Researcher: The target is an alanine--tRNA ligase-like protein from rosids, possibly just one domain: MVFSTDETTKKAVVCAGVPLNGSQGKQLEVSEWLTKALQPLKGRCGKGKGGLASGQGTDASQIKEAMDLATSFASLKLSK

The starting design is a 68-residue minibinder: SNMLDDLSDVLDDDLAEFAKDPEAGKPGQKTIVYLVVPGKPIKEIKVDAPITKDIIKAAFAIVLEEMS

This is the structural model for those sequences.
């Protein structure tokens, strides 16, 4: 997952990808993962394509919480 | 098409919406990019440029390499 933050507007563009074939792709849905990470950023998931999704956050001041949620969500989904 | 080309297509609407902010894209703006790969430390990259598709694609290429 890549978070790109703008220091001036305090907005972020976030994108996520997982391989479509393999254990990660079956356990970690990219749209769900991105939606979880966007919650602290007050954002929504945009369009997806294959194992990719992107979205925008309007409150990048919470970027550390967003990254922590993204990491925890992925770890929980993949640890099964 | 490769995954980076697909990423370019996916980003078009989000970058267009981002560019609607009158403060976006001004000279001297800085971007902080965070690379999150499950099971690896978060990497932070500071760029002396506004958010662009090329910056995001370059960062995502690093993520893909670390996931392989």
């Amino acid at each position: 997952m890549v978070f790109s933050t703008d220091e001036t507007t305090k907005k972020a563009v976030v994108c996520a990808g997982v391989p479509l074939n393999g254990s990660q792709g079956k356990q970690l849905e990219v749209s769900e993962w991105l939606t979880k990470a966007l919650q602290p950023l007050k954002g929504r998931c945009g369009k997806g394509k294959g194992g990719l999704a992107s979205g925008q956050g309007t409150d990048a001041s919470q970027i550390k919480e967003a990254m922590d949620l993204a990491t925890s969500f992925a770890s929980l989904k993949l640890s099964k | 098409s490769n995954m980076l080309d697909d990423l370019s297509d996916v980003l078009d609407d989000d970058l267009a919406e981002f560019a609607k902010d009158p403060e976006a894209g001004k000279p001297g703006q800085k971007t902080i990019v965070y690379l999150v790969v499950p099971g690896k430390p978060i990497k932070e990259i500071k760029v002396d440029a506004p958010i662009t598709k090329d910056i995001i694609k370059a960062a995502f290429a690093i993520v893909l390499e670390e996931m392989s």

Where do they meet?

Modeller: The binder's first strand pairs with the target's strand around Phe3 and Thr5. Its first helix lies across target Val13, Cys15 and the stretch from Lys47 to Gln56, while its second covers target Val2. All structures and effects on binding here are a model's predictions, presumably reasonable guesses, and none is measured.

Researcher: What about Gln29→Pro + Val33→Phe in the binder? Gln29 rests on target Thr8, and Val33 only grazes target Val2, Phe3 and Ser4.

Modeller: That candidate is predicted to bind more weakly. Phe33 packs against Val2 and Ser4, but Pro29 nearly loses Thr8, and binder Asp21 loses its salt bridge to target Lys11. Either swap could be responsible.

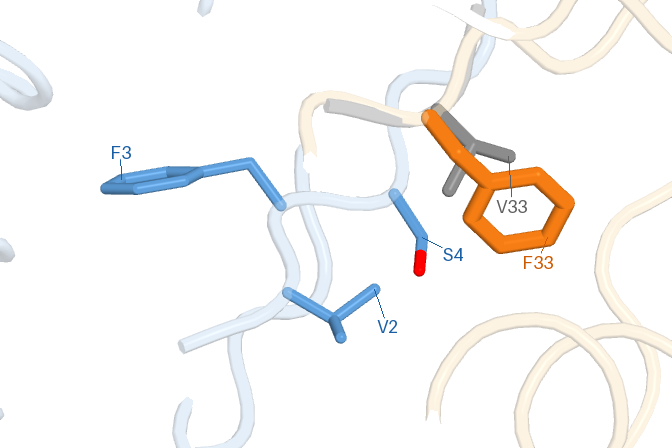
Val33→Phe beside target Val2, Phe3 and Ser4, with the old side chain gray, the new one orange and target residues blue. Throughout, dashed lines are the polar contacts of just the one model drawn; the discussion ignores those that don't recur across predictions.

Researcher: Next is Phe18→Asp + Gln29→Phe. Phe18 lies against target Asp6, Lys11, Val13 and Gln56, and Gln29 against Thr8.

Modeller: The prediction is weaker binding. Asp18 forms a salt bridge with Lys11 while binder Asp21 loses its own, and Phe29 only brushes target Asp6. Exchanging one bridge for another probably cannot repay the lost packing.

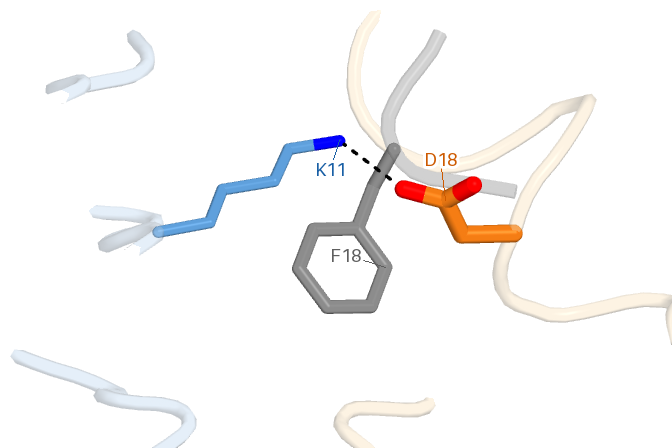
Phe18→Asp near target Lys11, with the old binder laid onto the new pose.

Researcher: And Phe18→Tyr alone, on that same four-residue patch?

Modeller: Predicted binding stays about level. Tyr18 hydrogen-bonds to target Asp6 but packs against less of the patch, so the effects may cancel.

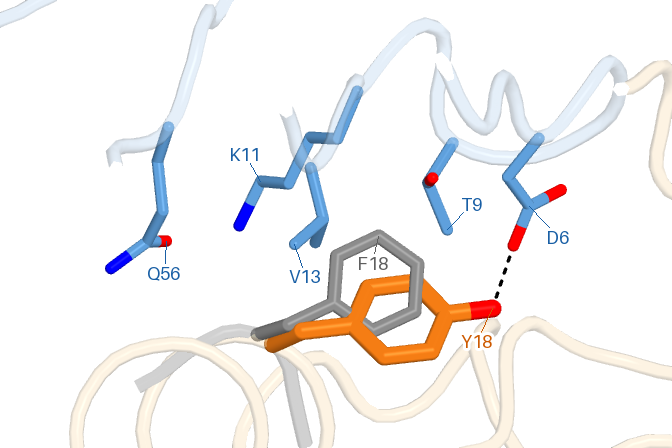
Phe18→Tyr among target Asp6, Thr9, Lys11, Val13 and Gln56.

Researcher: The binder's own Asp6 forms a salt bridge with target Lys49. What does Asp6→Glu do?

Modeller: It makes little difference to predicted binding. Glu6 loses the bridge and just grazes target Leu52, suggesting that this charge pair contributes little.

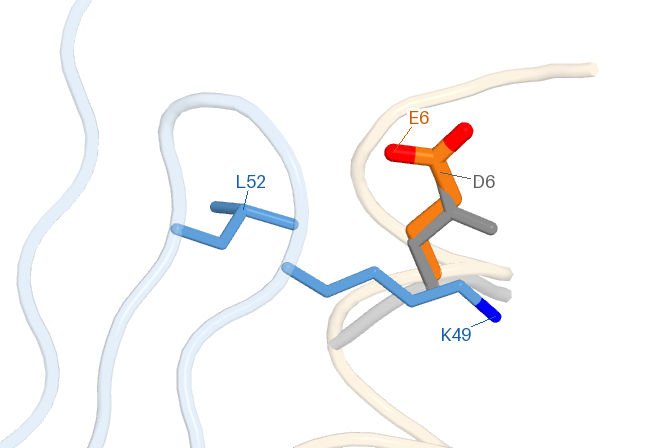
Asp6→Glu near target Lys49 and Leu52.

Researcher: Consider Phe18→Glu + Ile56→Thr. Phe18 covers the patch around target Val13, and Ile56 touches target Ser4 and Val13.

Modeller: This is predicted to bind about as well as the start. Glu18 hydrogen-bonds to target Thr9, though close to the like charge of target Asp6, and Thr56 hydrogen-bonds to Ser4. These bonds may offset the lost packing.

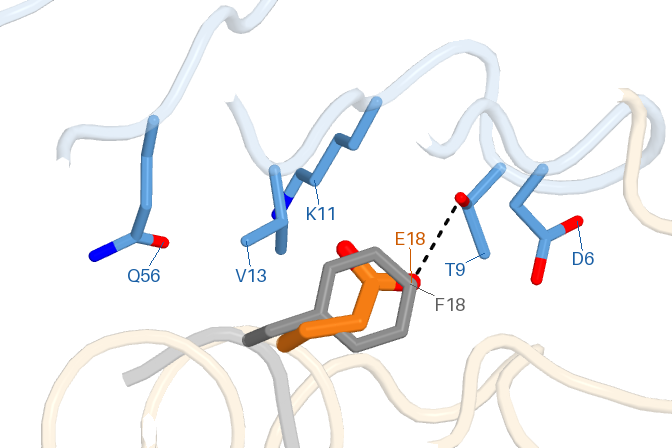
Phe18→Glu among target Asp6, Thr9, Lys11, Val13 and Gln56.

Researcher: How about Val36→Thr + Ile56→Gly? Val36 pairs backbones with target Met1 and packs on Met1, Phe3 and Met67; Ile56 meets Ser4 and Val13.

Modeller: The pair is expected to bind more weakly. Thr36 keeps the pairing and adds a hydrogen bond to Met1's backbone, but Gly56 makes no lasting contact. Glycine removes a side chain and tends to destabilize helices, so it is a plausible culprit.

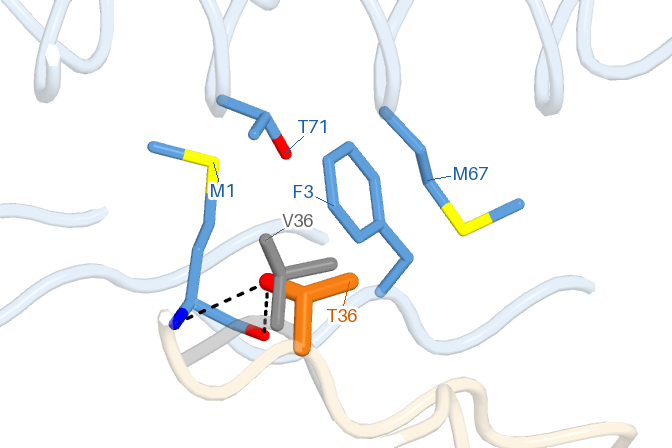
Val36→Thr beside target Met1, Phe3, Met67 and Thr71.

Researcher: Lys30 makes a backbone hydrogen bond with target Glu7. What happens with Lys30→Arg?

Modeller: Predicted binding is essentially unchanged. Arg30 keeps that bond and adds packing and a salt bridge with Glu7. Such a loop-to-loop charge pair may gain little in competition with water.

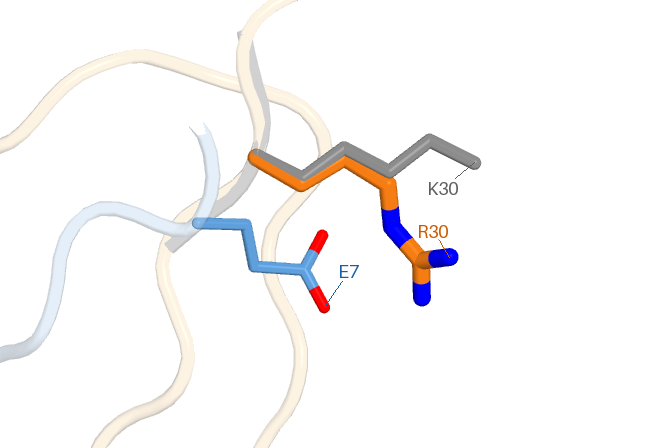
Lys30→Arg beside target Glu7.

Researcher: What of Gln29→Asn, where the glutamine rests on target Thr8?

Modeller: It is predicted to bind more tightly and becomes the running best. Asn29 keeps the packing and adds a hydrogen bond to Thr8. The shorter side chain probably places its amide better against this polar loop.

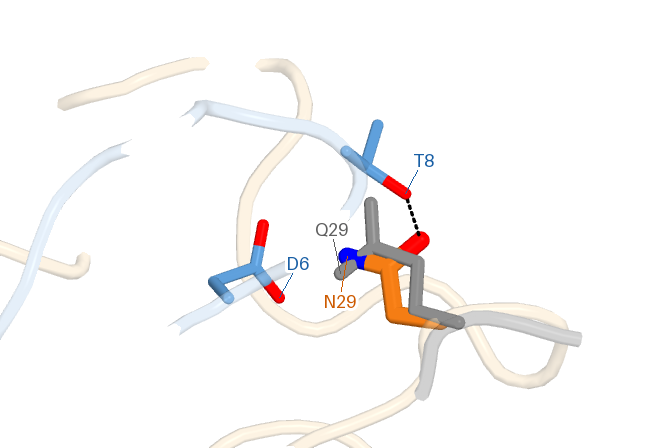
Gln29→Asn near target Asp6 and Thr8.

Researcher: With Asn29 in place, how does Asp6→Glu fare, given the aspartate's bridge to target Lys49?

Modeller: About the same as the running best, by prediction. Glu6 only skims target Leu52, and binder Asp9 and Val10 also lose contacts with Lys49, so that lysine seems a minor anchor.

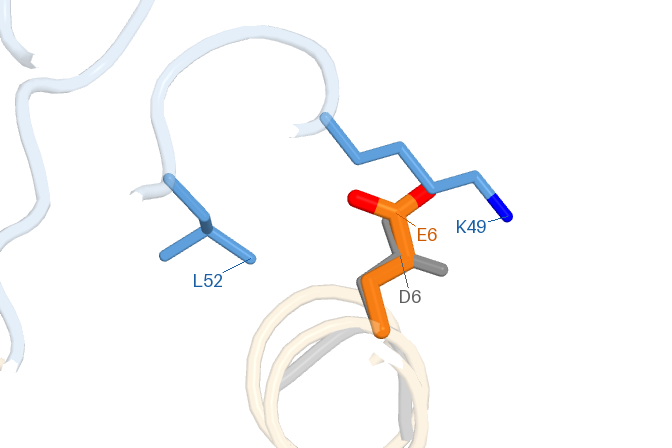
Asp6→Glu beside target Lys49 and Leu52.

Researcher: Pro38 sits in a binder loop against target Trp33, Ala74 and Leu78. What about Pro38→Asn?

Modeller: This one is predicted to bind more weakly. Asn38 finds no stable partner, despite new contacts from its neighbours. Proline's rigid, nonpolar ring probably suits that hydrophobic patch better than an amide does.

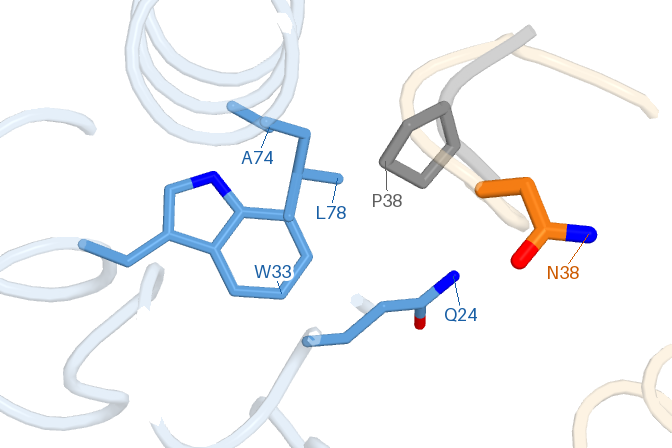
Pro38→Asn near target Gln24, Trp33, Ala74 and Leu78.

Researcher: Take Ile32→Tyr + Tyr34→Leu. Ile32 pairs backbones with target Thr5 and touches Glu7. Tyr34 pairs with target Phe3 and packs on Phe3, Thr5, Ile63 and Met67.

Modeller: Much weaker binding is predicted. Leu34 still packs on Phe3 and Met67, but Tyr32 hardly touches the target, and both positions lose their backbone hydrogen bonds. Disrupted strand pairing is the likely cause, though neither swap is isolated.

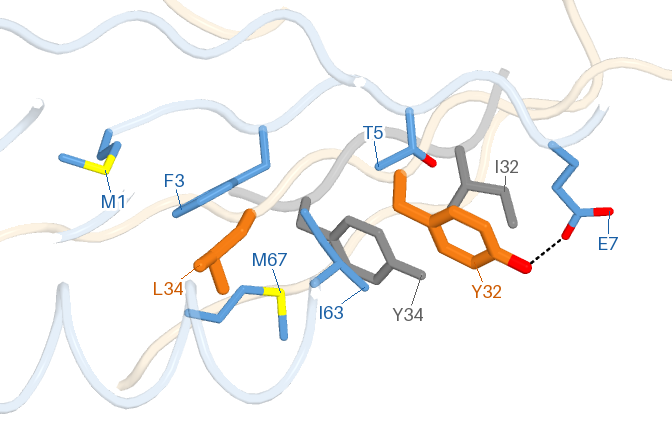
Ile32→Tyr + Tyr34→Leu along target Met1, Phe3, Thr5, Glu7, Ile63 and Met67.

Researcher: And Asp6→Asn + Ile32→Glu + Val36→Leu? The old residues respectively bridge to target Lys49, pair with Thr5, and pair with Met1 while packing on Phe3 and Met67.

Modeller: Predicted binding holds steady. Asn6 touches Lys49 without a bridge, Glu32 sits near the like charge of target Glu7, and Leu36 additionally reaches target Trp33. The backbone pairing survives, which may explain the tolerance.

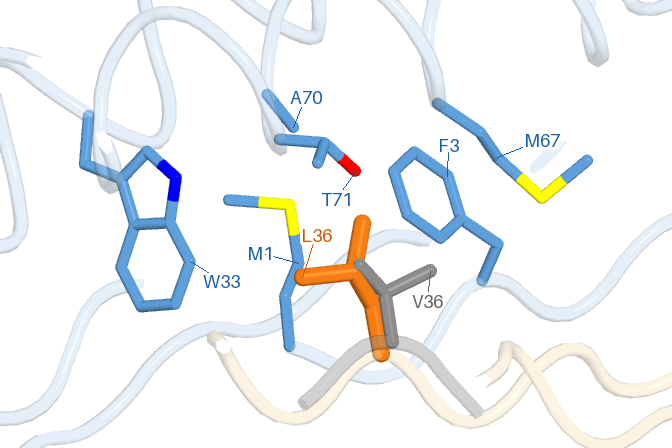
Val36→Leu among target Met1, Phe3, Trp33, Met67, Ala70 and Thr71.

Researcher: Now Asp6→Glu + Asp14→Thr + Ile32→Thr. Asp6 bridges to target Lys49, Asp14 hydrogen-bonds with target Ser54, Gly55 and Gln56, and Ile32 pairs with Thr5 beside Glu7.

Modeller: Together they are predicted to bind more tightly, and all three join the running best. Thr14 keeps the Ser54 bond and packs on Gly55 and Gln56, Thr32 preserves the pairing, and Glu6 grazes Leu52. Since Glu6 alone was neutral, the threonines probably matter more. Thr14 may avoid the cost of burying a charge, and threonine suits a strand.

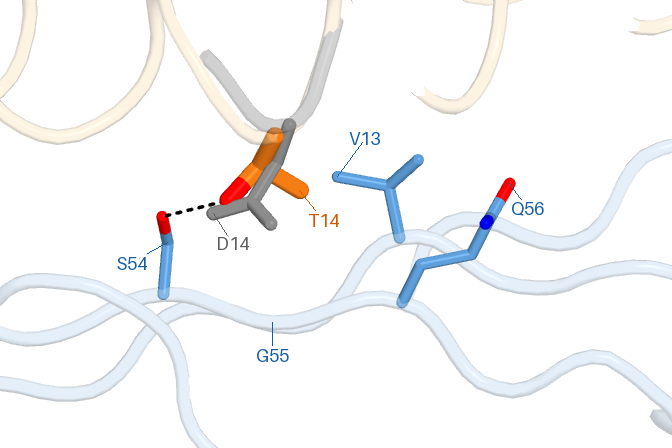
Asp14→Thr beside target Val13, Ser54, Gly55 and Gln56.

Researcher: What about Leu15→Ile + Phe18→Val? Both old residues pack on target Val13, and Phe18 also on Asp6, Lys11 and Gln56.

Modeller: They are expected to bind more weakly than the running best. Ile15 scarcely reaches Val13, and Val18 retains only Gln56. These beta-branched side chains probably cover the patch poorly, and both are less favorable in a helix.

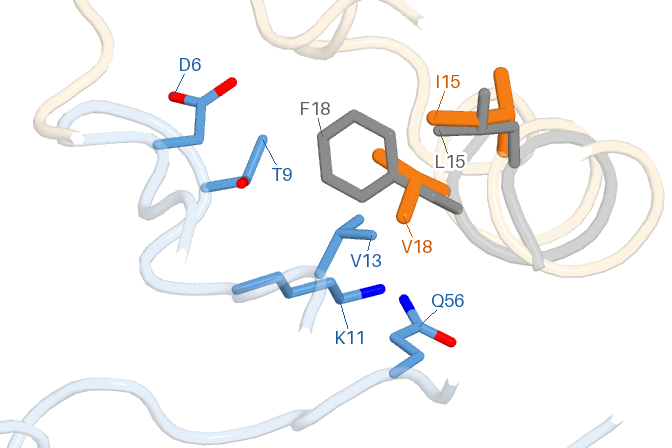
Leu15→Ile + Phe18→Val facing target Asp6, Thr9, Lys11, Val13 and Gln56.

Researcher: Val33 lightly touches target Val2, Phe3 and Ser4. Does Val33→Ile matter?

Modeller: Not appreciably for predicted binding. Ile33 packs on Ser4 while binder Ala59 loses target Val2, perhaps an even trade.

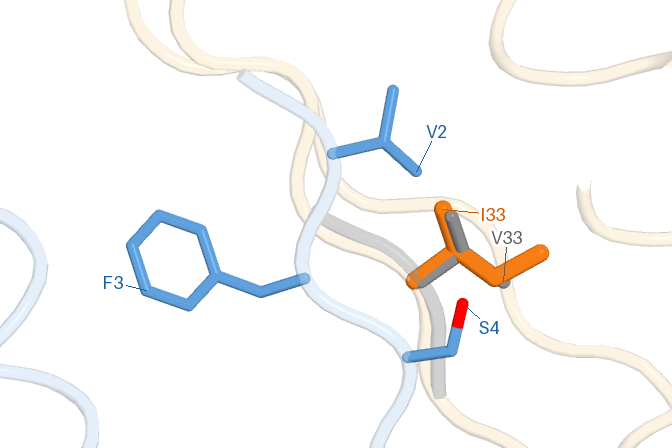
Val33→Ile beside target Val2, Phe3 and Ser4.

Researcher: How does Leu15→Arg + Ile51→Leu do? Leu15 touches target Val13, and Ile51 lies on target Ser4, Thr5, Asp6 and Val13.

Modeller: It is predicted to bind far more weakly. Arg15 has no persistent contact, and Leu51 keeps only Ser4 and Val13. A charge replacing nonpolar packing beside Val13 is probably costly, though the altered shape at 51 may contribute.

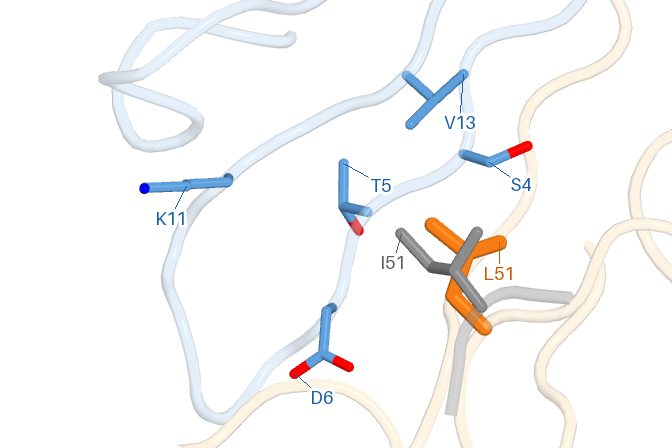
Ile51→Leu against target Ser4, Thr5, Asp6, Lys11 and Val13.

Researcher: Consider Asn29→Ser + Tyr34→Gln. Asn29 hydrogen-bonds to target Thr8; Tyr34 pairs with target Phe3 and packs on Phe3, Thr5, Ile63 and Met67.

Modeller: The prediction shows no real change in binding. Ser29 barely reaches the loop, and Gln34 packs only on Met67, though it keeps the Phe3 pairing. Binder Thr32 gains a hydrogen bond to target Glu7, but the contacts don't fully explain why the losses cost so little.

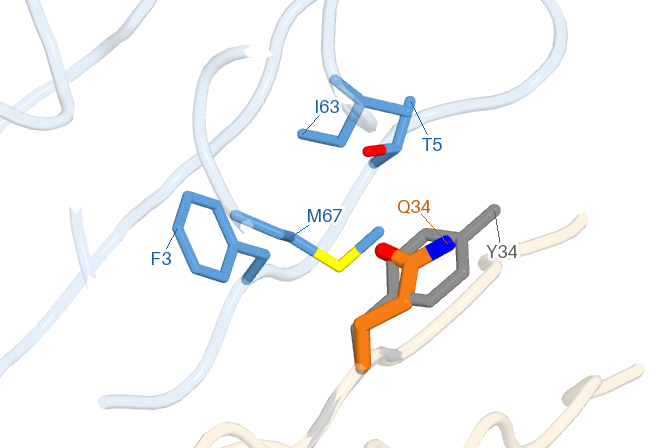
Tyr34→Gln near target Phe3, Thr5, Ile63 and Met67.

Researcher: And Val10→Arg + Asp21→Arg? Val10 nestles against target Lys49, Leu52, Ala53 and Ser54, with a backbone bond to Ser54. Asp21 touches target Thr9 and bridges to Lys11.

Modeller: Binding is predicted to weaken. Arg10 touches Leu52 and bonds to target Lys47's backbone but loses Ser54, and Arg21 loses the bridge. Both put positive charge near target lysines, which is probably unfavorable.

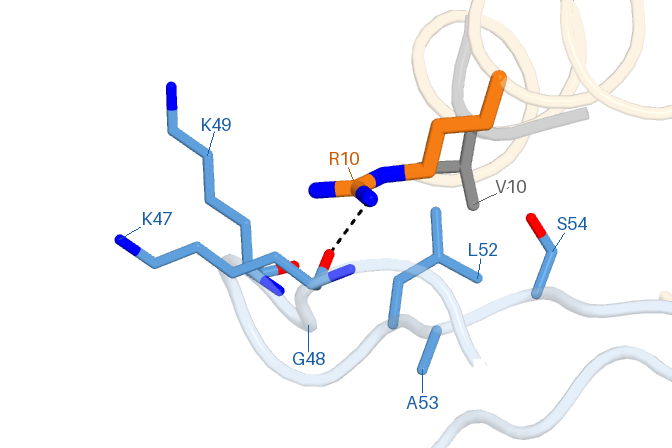
Val10→Arg among target Lys47, Gly48, Lys49, Leu52, Ala53 and Ser54.

Researcher: What about Phe18→Tyr + Phe60→Met? Phe18 covers target Asp6, Lys11, Val13 and Gln56, and Phe60 covers target Val2, Cys15, Ala16, Gly17 and Leu52.

Modeller: This candidate is predicted to bind more tightly and takes over as the running best. Tyr18 hydrogen-bonds to Asp6 and Thr9 while still packing on Lys11, Val13 and Gln56. Met60 keeps Val2 and Cys15, and binder Met3 and Leu7 gain contacts, perhaps because flexible methionine lets the first helix settle. Tyr18 alone was neutral earlier, so the gain may depend on Met60 or the intervening swaps.

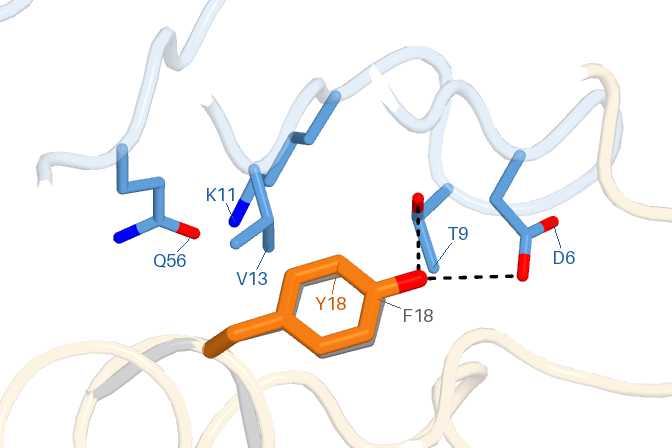
Phe18→Tyr against target Asp6, Thr9, Lys11, Val13 and Gln56.

Researcher: Which design is best overall?

Modeller: That one, carrying Asp6→Glu + Asp14→Thr + Phe18→Tyr + Gln29→Asn + Ile32→Thr + Phe60→Met. It is predicted to bind far more tightly than the start, with a confidently modelled interface in which Glu6 does bridge to target Lys49.

Its sequence is: SNMLDELSDVLDDTLAEYAKDPEAGKPGNKTTVYLVVPGKPIKEIKVDAPITKDIIKAAMAIVLEEMS

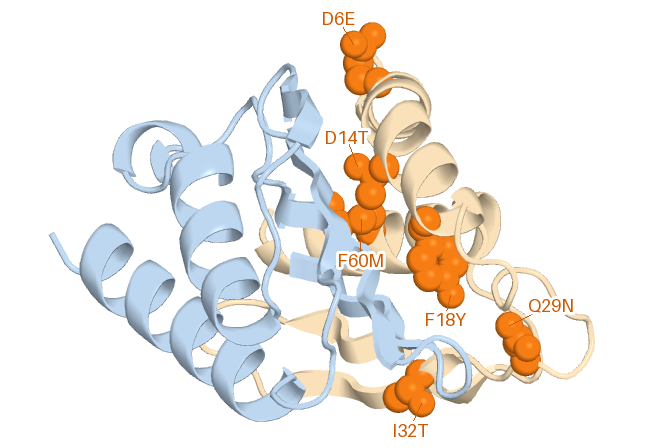
The whole final complex, with the target pale blue, the binder pale orange and side chains that differ from the start as orange spheres.

Researcher: So what does this target want from a binder?

Modeller: The predictions favor intact backbone pairing of binder positions 32, 34 and 36 with target Thr5, Phe3 and Met1. Side chains there can vary while that pairing holds. They also favor nonpolar packing: Val10 on target Leu52 and Ala53, Leu15 and Ile51 around target Val13, Met60 on target Val2 and Cys15, and Pro38 on target Trp33, Ala74 and Leu78. At the polar edges, the favored design uses uncharged hydrogen-bonding side chains: Thr14 for target Ser54, Tyr18 for target Asp6 and Thr9, and Asn29 for target Thr8.

Salt bridges from positions 6 and 30 add little to predicted binding. The predictions disfavor asparagine at 38 and, judging only from combined swaps, arginine at 10, 15 or 21, glycine at 56, and changes that uncover target Val13 or break the strand pairing.